The target is an NADH dehydrogenase transcriptional regulator from Gammaproteobacteria.

Target sequence: MEKRLPGLDLDALRSFVTGMECGSFAQAALRLSRSTSAVSAQLKKLESQCGAALVTKQGRHLVLTAEGEKLMSYARRLLALQ

The binder is an antibody Fv, which starts as: VH: EVQLVQSGAEVKKPGSSVKVSCKASGGSFRNSTISWVRQAPGQGLEWMGVIIRVTGRINYAQKFQGRVTITADESTSTAYMELSSLRSEDTAVYYCARREISIEGGPRYYWGQGTLVTVSS VL: NFMLTQPHSVSESPGKTVTISCTRSSGNIGRSLVQWYQQRPGSAPTTVIYEGSKRPSGVPDRFSGSIDSSSNSASLTISGLKTEDEADYYCQSDDSGNLIYVFGGGTKLTVL

Predicted complex (target, then binder):
């Protein structure tokens, strides 16, 4: 059984979604008017809350892990309610 | 490495529809953004729409809203663009363009060979 | 909702340097992804610059890109011009929050 998040940080989810769509968390930081360190911290916070990596390197590609895929599906739906 | 192969040229009558395919060989289809871009004879490049595979988000250029449908089939690594209610001014070469997400070495960019669609009465 | 304006044509001699401008009508070009595409007659475009200034693998380092936020413009610079550089060049920018992409009108480069 995977650990469930007690509460979700919408800004961190937005950084996660934006980074994956841009293909670069540095570009996500630019688009969201945040520092790269802030975006990196938000991603690490989400990974800590999930108890697993959400993003990994496969060769030269940034890919979602199994937990990353689950969170992406949830994040999309949640952010679409805004 | 990654190649994008598009379906062959088509000749269409006004009022009909066309569906162009774009099959990727290799790479990570899930981690890609696929745009459809057309070019009328002697004209520049014109963006039609985009699908972002990792999130499933789709958007169309306002000019084509209501006439264009972009889809993707993960199992065959193929994207599709369907344009309906064709007119003679829709005669163009239709390109798929793929941006593959990467954390090192930058994203990779690929263009299909183009598909000529001719609309004539 | 924005436009990208490029000069219609530019020309320069082999071995020289040419710069092609791309001016964005509204919004901040510095917060967008700017790509440059090269298209030779009868061929599909290829990407020569991405994210304002970066080169894909295989693109010669004589191709460079830059962003000038004060003029809201991007530039493609080609040094050491070769006759093979003769092509149409398109800039492209975005408003990625809304998934909107826009191409410039294109610039025909002639190498005399």
């Amino acid at each position: 059984m995977e650990k469930r998040l007690p509460g979700l940080d919408l800004d961190a989810l937005r950084s996660f979604v934006t980074g994956m769509e841009c293909g670069s968390f540095a570009q996500a930081a630019l688009r969201l008017s945040r520092s790269t360190s802030a975006v990196s911290a938000q991603l690490k916070k989400l990974e800590s809350q999930c108890g697993a990596a959400l993003v990994t390197k496969q060769g030269r590609h940034l890919v979602l892990t199994a937990e990353g895929e689950k969170l992406m599906s949830y994040a999309r739906r949640l952010l679409a309610l805004q | 490495e990654v190649q994008l192969v598009q379906s062959g040229a088509e000749v269409k009558k006004p009022g009909s529809s066309v569906k162009v395919s774009c099959k990727a060989s290799g790479g990570s289809f899930r981690n890609s953004t696929i745009s459809w871009v057309r070019q009328a004879p002697g004209q520049g490049l014109e963006w039609m729409g985009v699908i972002i595979r990792v999130t499933g988000r789709i958007n169309y250029a306002q000019k084509f809203q209501g006439r264009v449908t972009i889809t993707a089939d993960e199992s065959t690594s193929t994207a599709y663009m369907e344009l309906s209610s064709l007119r003679s001014e829709d005669t163009a070469v239709y390109y798929c363009a793929r941006r593959e997400i990467s954390i090192e070495g930058g994203p990779r960019y690929y263009w299909g060979q183009g598909t000529l669609v001719t609309v004539s009465s | 909702n924005f436009m990208l304006t490029q000069p219609h044509s530019v020309s320069e001699s082999p071995g020289k340097t040419v710069t092609i401008s791309c001016t964005r009508s509204s919004g901040n070009i510095g917060r967008s992804l700017v790509q440059w595409y090269q298209q030779r007659p009868g061929s599909a475009p290829t990407t020569v610059i991405y994210e304002g200034s970066k080169r894909p693998s295989g693109v010669p380092d004589r191709f460079s890109g830059s962003i000038d936020s004060s003029s809201n413009s991007a530039s493609l610079t080609i040094s050491g011009l070769k006759t093979e550089d003769e092509a149409d060049y398109y800039c492209q920018s975005d408003d990625s929050g809304n998934l909107i992409y826009v191409f410039g009108g294109g610039t025909k480069l002639t190498v005399l």

The site spans a helix and loop region from Val17 to Ser33, a hairpin from Lys57 to Leu64, and a helix bearing Glu69, Met72 and Arg76. Target residues have no prefix, while H: and L: mark the binder's heavy and light chains, each numbered sequentially. All structures and binding effects here are computed, not measured. Each design modifies the template, the best design so far.

## Design 1: CDR-H1 and CDR-H3

H:Asn31 grazes Leu62 and Val63, H:Pro107 has no steady contact, and H:Arg108 rests against Arg60. What follows from H:Asn31→Ser, H:Pro107→Ser and H:Arg108→Trp?

The design comes out ahead in the prediction and becomes the template. Both serines only brush the target, tryptophan lies against Arg60, and H:Ile101 gains a backbone hydrogen bond with Leu62. Relief of repulsion between the arginines may contribute, though this design isolates no substitution.

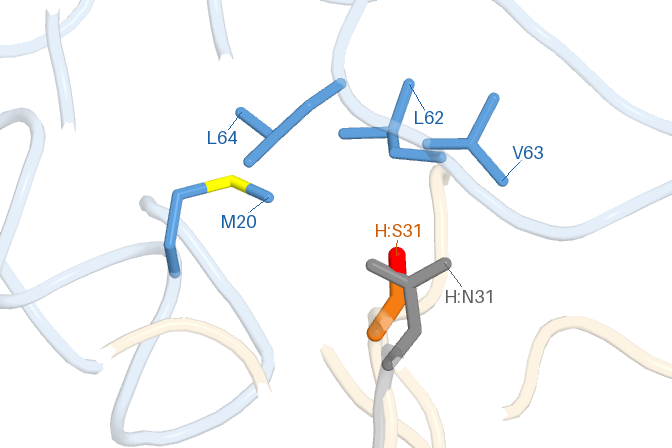
H:Asn31→Ser near Leu62, Val63 and Leu64, with the old side chain gray, the new one orange and target residues blue. These views use one predicted model apiece and draw its polar contacts as dashes; some don't hold up in repeat predictions, and the text doesn't count them.

## Design 2: Both third loops

H:Gly106 skims Gly23 and Ser24, while L:Asp94 has no steady partner in this template. How do H:Gly106→Asn and L:Asp94→Arg fare?

They fall far behind in the prediction and are dropped. No reliable pose emerges, so contacts cannot say why. Asparagine might crowd the loop, or arginine might repel Arg31.

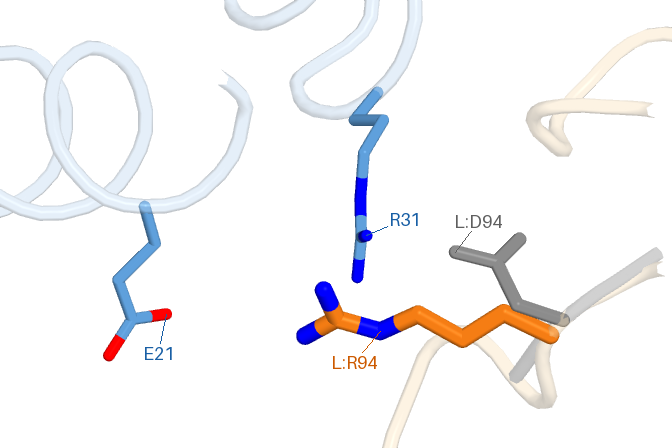
L:Asp94→Arg with Glu21 and Arg31.

## Design 3: Within CDR-H3

H:Ile101 nestles against Met20, Gly23 and Leu62, and H:Gly105 just reaches Ser24. What do H:Ile101→His and H:Gly105→Leu do?

They are expected to hurt badly, and the template stays. The binder cannot be placed with confidence. A polar ring in a greasy patch and lost glycine flexibility are both possible causes.

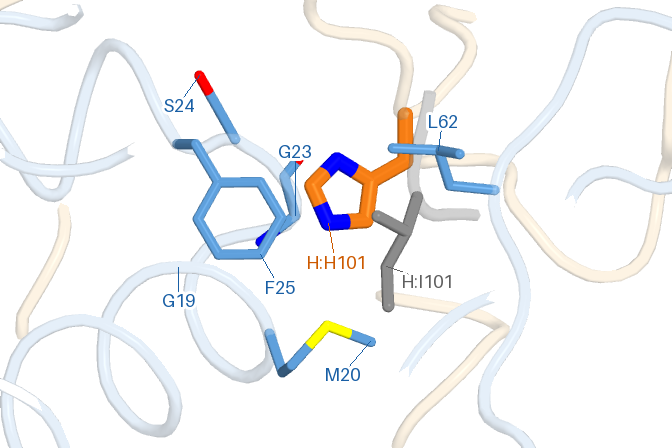
H:Ile101→His among Met20, Gly23 and Leu62.

## Design 4: A ring by the hairpin

H:Ile103 leans on Lys57 and Leu62. Does H:Ile103→Phe change anything?

Predicted binding is about the same, so isoleucine stays. The ring keeps both partners, and its backbone hydrogen-bonds to that of Arg60. Either hydrophobic shape seems to serve.

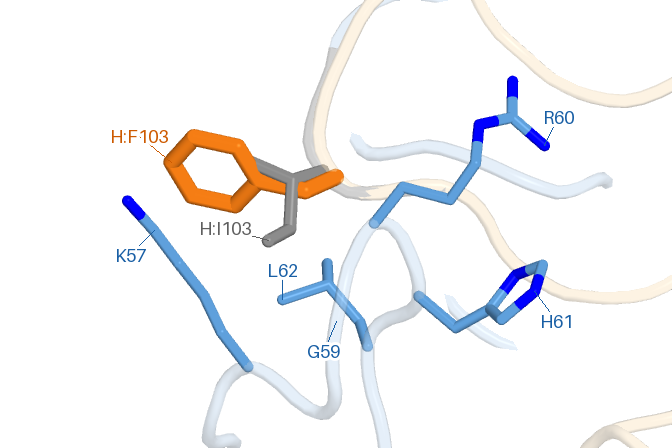
H:Ile103→Phe beside Lys57, Arg60 and Leu62.

## Design 5: The ring with a threonine

Across the site from H:Ile103 and its hairpin partners, L:Ser96 hydrogen-bonds to Arg31. What if H:Ile103→Phe comes with L:Ser96→Thr?

The prediction is level, and neither is kept. The ring now meets Phe25, Val39, Ser40 and Leu62, while threonine touches Arg31 without the hydrogen bond. These contacts appear to be an even trade.

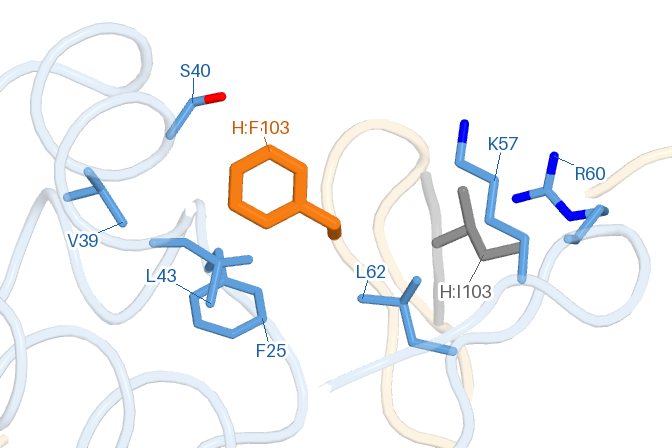
H:Ile103→Phe with Phe25, Val39, Ser40 and Leu62.

## Design 6: The ring with an arginine

H:Trp108 covers Arg60, and H:Ile103 still contacts Lys57 and Leu62. Where do H:Ile103→Phe and H:Trp108→Arg lead?

The pair is predicted to diminish binding and is set aside. Phenylalanine retains only Leu62, and arginine finds no lasting partner. Since the ring alone is neutral, the likely cost is replacing tryptophan with a positive charge near Arg60.

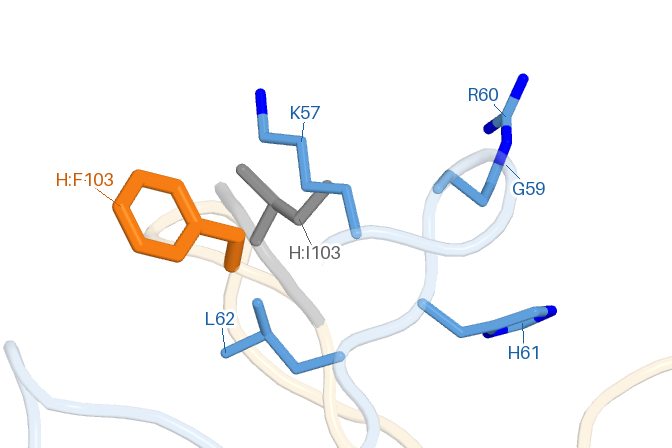
H:Ile103→Phe near Lys57, His61 and Leu62.

## Design 7: Around the rim

H:Arg30 forms a salt bridge with Glu69, H:Gly56 has no steady contact, and L:Arg31 hydrogen-bonds to Ser33. What comes of H:Arg30→Lys, H:Gly56→Leu and L:Arg31→Gln?

Computed binding hardly moves, and the template stands. Lysine preserves the salt bridge, glutamine preserves the hydrogen bond, and leucine merely grazes Arg76, which probably explains the tie.

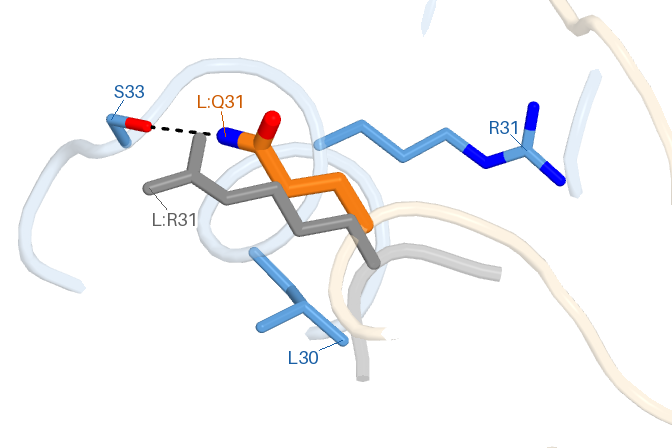
L:Arg31→Gln beside the target's Leu30, Arg31 and Ser33.

## Design 8: Removing a side chain

H:Ser102 lightly touches Gly23, Arg60, His61 and Leu62. What happens with H:Ser102→Gly?

This substitution is predicted to stabilize the complex and enters the template. Glycine makes a backbone-to-backbone hydrogen bond with Gly23. Without a side chain, the loop can presumably approach more closely or bend more easily.

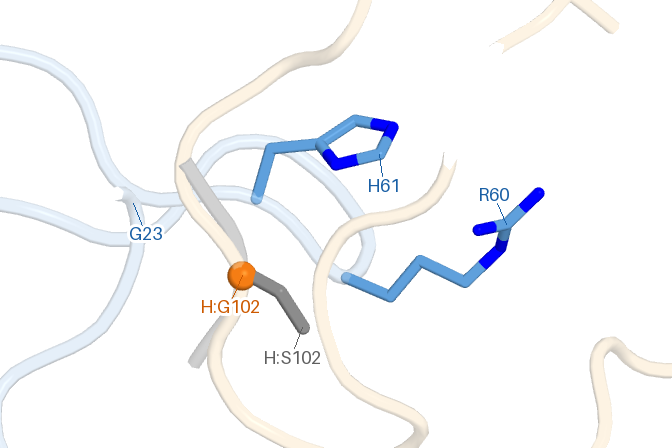
H:Ser102→Gly with Gly23, Arg60 and His61.

## Design 9: An isomer in CDR-H2

H:Ile52 sits against Glu21. Does moving its branch point, through H:Ile52→Leu, matter?

The prediction is essentially unchanged, and isoleucine remains. The pose shifts and leucine reaches Glu21, Cys22 and Gly23, but H:Thr55 loses its hydrogen bonds to Glu21 and Arg76. Gains and losses may cancel.

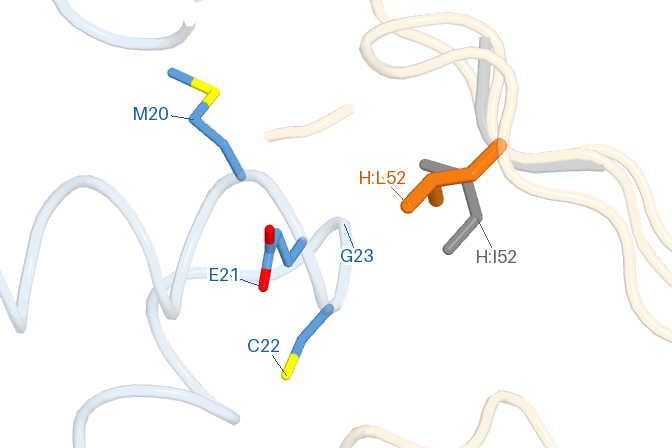
H:Ile52→Leu near Glu21, Cys22 and Gly23, with the old binder laid onto the new pose.

## Design 10: Facing His61

H:Glu100 lies against His61. How does H:Glu100→Leu compare?

It is predicted to boost binding greatly and is carried forward. Leucine rests on the same histidine, and the H:Ser28 backbone gains a hydrogen bond to Gln58. Contacts alone hardly explain so large an effect, but leucine may cover the ring without the cost of stripping water from a charge.

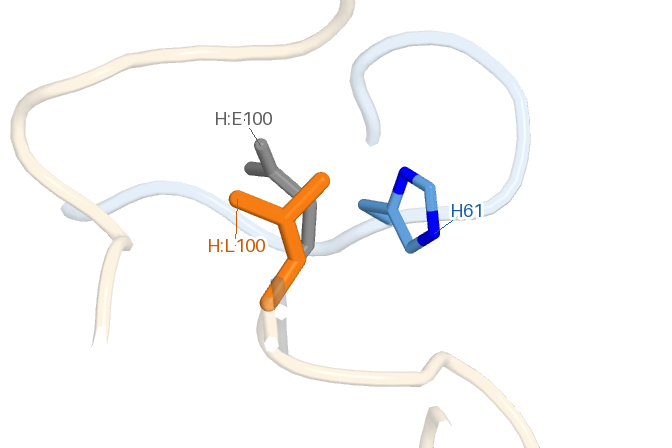
H:Glu100→Leu against His61.

## Design 11: Two light-chain loops

L:Ser32 brushes Gln27 and Arg31, while L:Tyr101 has no steady contact. What do L:Ser32→Tyr and L:Tyr101→Arg bring?

Together they are expected to help, and both join the template. The new tyrosine lies against Arg31, its neighbors L:Arg31 and L:Leu33 reach Leu30, and L:Arg101 has no steady target partner. An aromatic face suits arginine, so tyrosine is a plausible contributor, though the two effects are not separated.

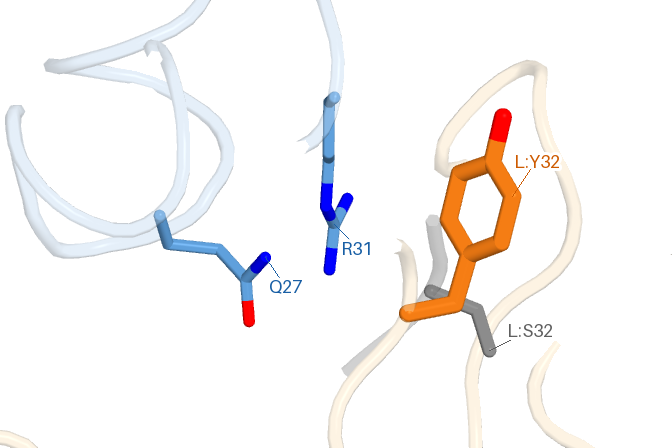
L:Ser32→Tyr with Gln27 and Arg31.

## Design 12: One carbon shorter

H:Ile101 contacts Met20, Gly23 and Leu62 and pairs with the Leu62 backbone. What is the effect of H:Ile101→Val?

Modelled binding holds steady, and the template is unchanged. Valine keeps all these contacts, suggesting that either branched hydrophobic residue is sufficient.

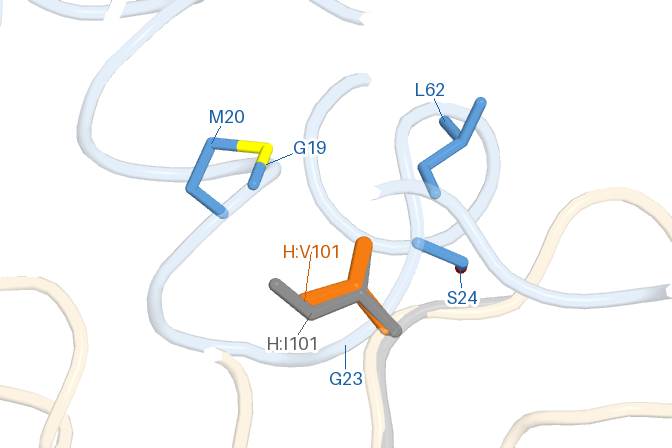
H:Ile101→Val among Met20, Gly23 and Leu62.

## Design 13: Three nonpolar replacements

H:Arg57 forms a salt bridge with Glu21, L:Gly30 grazes Leu30, and L:Ser57 grazes Arg60. What should we expect of H:Arg57→Phe, L:Gly30→Pro and L:Ser57→Val?

The set is predicted to destabilize the complex severely and is discarded. None of the new residues holds a contact, and L:Arg31 lets go of Leu30 and Ser33. The lost salt bridge and a proline-constrained CDR-L1 are both suspects.

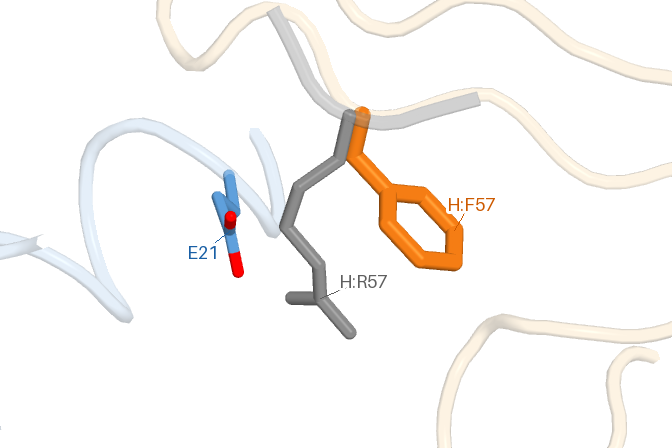
H:Arg57→Phe with Glu21.

## Design 14: Across the heavy-chain loops

H:Arg30 pairs with Glu69, H:Ile52 touches Glu21, and H:Ile103 lies along Lys57, Arg60 and Leu62. How do H:Arg30→Glu, H:Ile52→Thr and H:Ile103→Leu turn out?

This design comes out far behind in the prediction and is not kept. Glutamate sits near the like-charged Glu69, threonine hydrogen-bonds to the Glu21 backbone, and leucine turns toward Phe25 and Ser40, losing the backbone bond with Arg60. Charge reversal is a likely burden, but the other substitutions may share the blame.

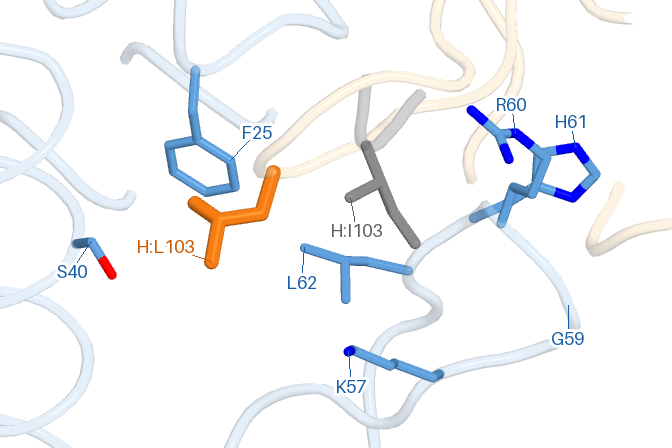
H:Ile103→Leu with Phe25, Ser40, Lys57, Arg60 and Leu62.

## Design 15: The start of CDR-H3

H:Arg99 hydrogen-bonds to the backbone of Glu21 and Cys22, while H:Ile101 touches Met20, Gly23 and Leu62. What about H:Arg99→Ser with H:Ile101→Val?

The combination is expected to hurt, so the template stays. Valine again keeps its contacts, but serine makes none that last. With valine neutral alone, the loss probably reflects arginine's missing reach to the target backbone.

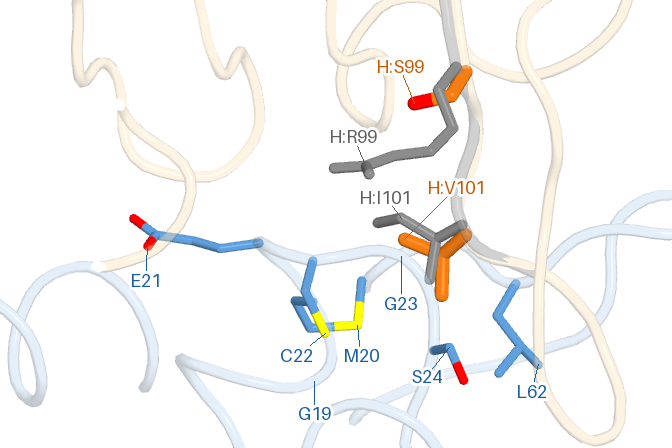
H:Arg99→Ser and H:Ile101→Val near Met20, Glu21, Cys22, Gly23 and Leu62.

## Design 16: A hydroxyl in CDR-L1

L:Tyr32 rests on Arg31. What does L:Tyr32→Phe reveal?

The two tie in the prediction, and tyrosine is retained. Phenylalanine also lies against Arg31, so the hydroxyl appears dispensable.

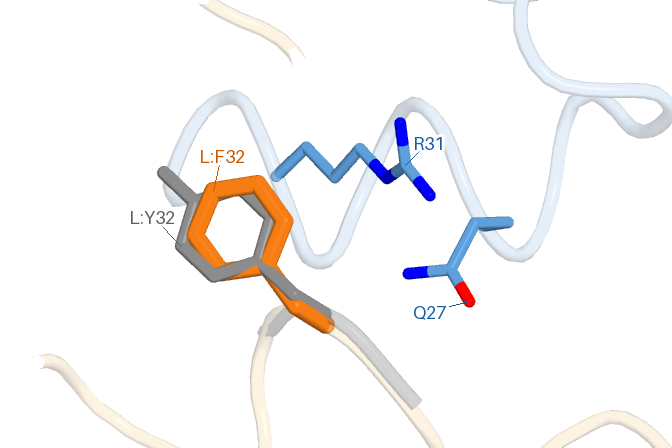
L:Tyr32→Phe with Gln27 and Arg31.

## Design 17: Two glutamates and a glycine

H:Leu100 contacts His61, while Arg31 has L:Tyr32 against it and a salt bridge to L:Asp94. Where do H:Leu100→Glu, L:Tyr32→Gly and L:Asp94→Glu leave us?

They are predicted to diminish binding sharply, and none is kept. The glutamates preserve the His61 contact and the salt bridge, but glycine loses Arg31. Design 10 suggests that restoring H:Glu100 is costly, and removing the ring may add to that.

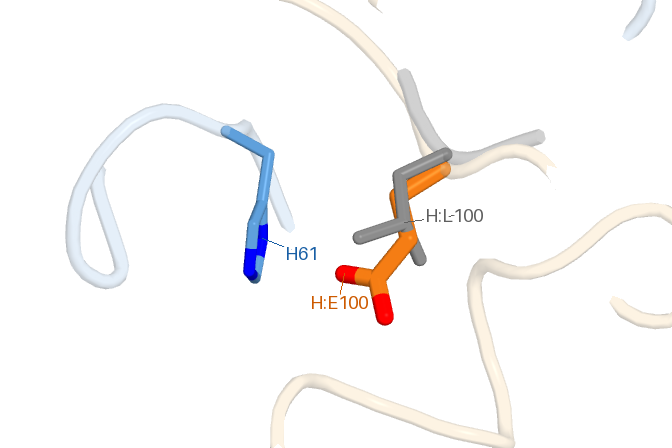
H:Leu100→Glu against His61.

## Design 18: A lysine in CDR-H2

H:Thr55 fits against Glu21, Met72 and Arg76, hydrogen-bonding to Glu21 and, through its backbone, to Arg76. How does H:Thr55→Lys fare?

It is predicted to destabilize the complex greatly, so threonine stays. Lysine touches only Glu21, with neither hydrogen bond and no salt bridge. The spot apparently suits a compact hydroxyl-bearing residue better than a long positive one close to Arg76.

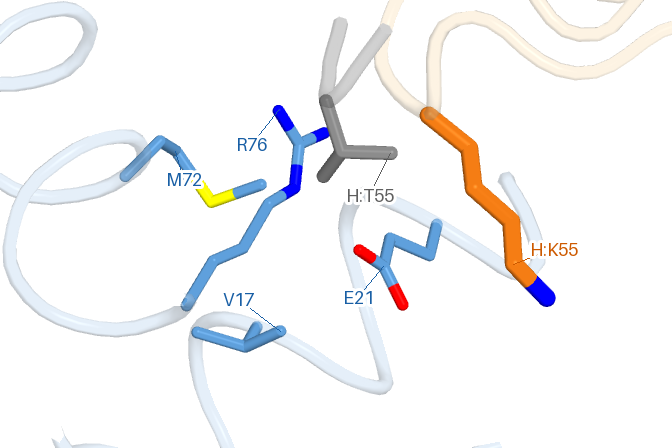
H:Thr55→Lys among Val17, Glu21, Met72 and Arg76.

## What the target asks of a binder

The best overall is design 11, far ahead of the start in the prediction and with a confidently modelled interface. It carries H:Asn31→Ser, H:Glu100→Leu, H:Ser102→Gly, H:Pro107→Ser, H:Arg108→Trp, L:Ser32→Tyr and L:Tyr101→Arg.

Final sequence: VH: EVQLVQSGAEVKKPGSSVKVSCKASGGSFRSSTISWVRQAPGQGLEWMGVIIRVTGRINYAQKFQGRVTITADESTSTAYMELSSLRSEDTAVYYCARRLIGIEGGSWYYWGQGTLVTVSS VL: NFMLTQPHSVSESPGKTVTISCTRSSGNIGRYLVQWYQQRPGSAPTTVIYEGSKRPSGVPDRFSGSIDSSSNSASLTISGLKTEDEADYYCQSDDSGNLIRVFGGGTKLTVL

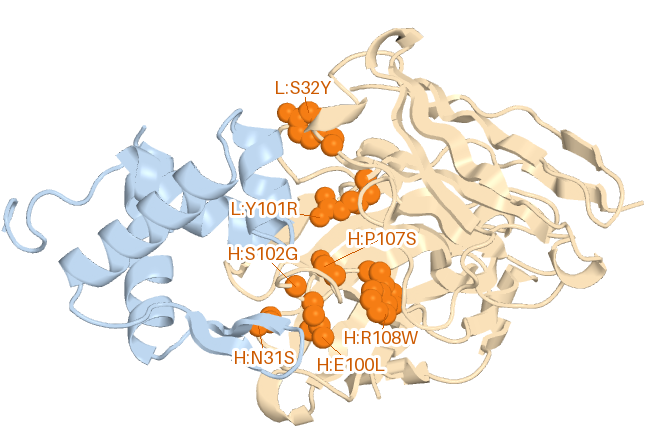
The final complex, with the target pale blue, the binder pale orange and side chains that differ from the start as orange spheres.

The predictions favor a largely hydrophobic CDR-H3 that hydrogen-bonds through its backbone to Gly23, Arg60 and Leu62. That means leucine at H:100 against His61, isoleucine or valine at H:101, glycine at H:102, isoleucine or phenylalanine at H:103, and tryptophan at H:108 beside Arg60.

Around this core, they favor well-matched polar partners: H:Thr55 and H:Arg57 at Glu21, H:Arg99 on the neighboring backbone, and arginine or lysine at H:30 facing Glu69. The target's Arg31 appears best served by an aromatic ring at L:32 and an acid at L:94. The cases for H:30, H:57, L:94 and the need for a ring at L:32 rest on combined substitutions and are less certain.

The predictions argue against glutamate at H:100, lysine at H:55, arginine at H:108 and serine at H:99. More tentatively, they discourage an acid facing Glu69, histidine at H:101, and larger residues in place of H:Gly105 and H:Gly106.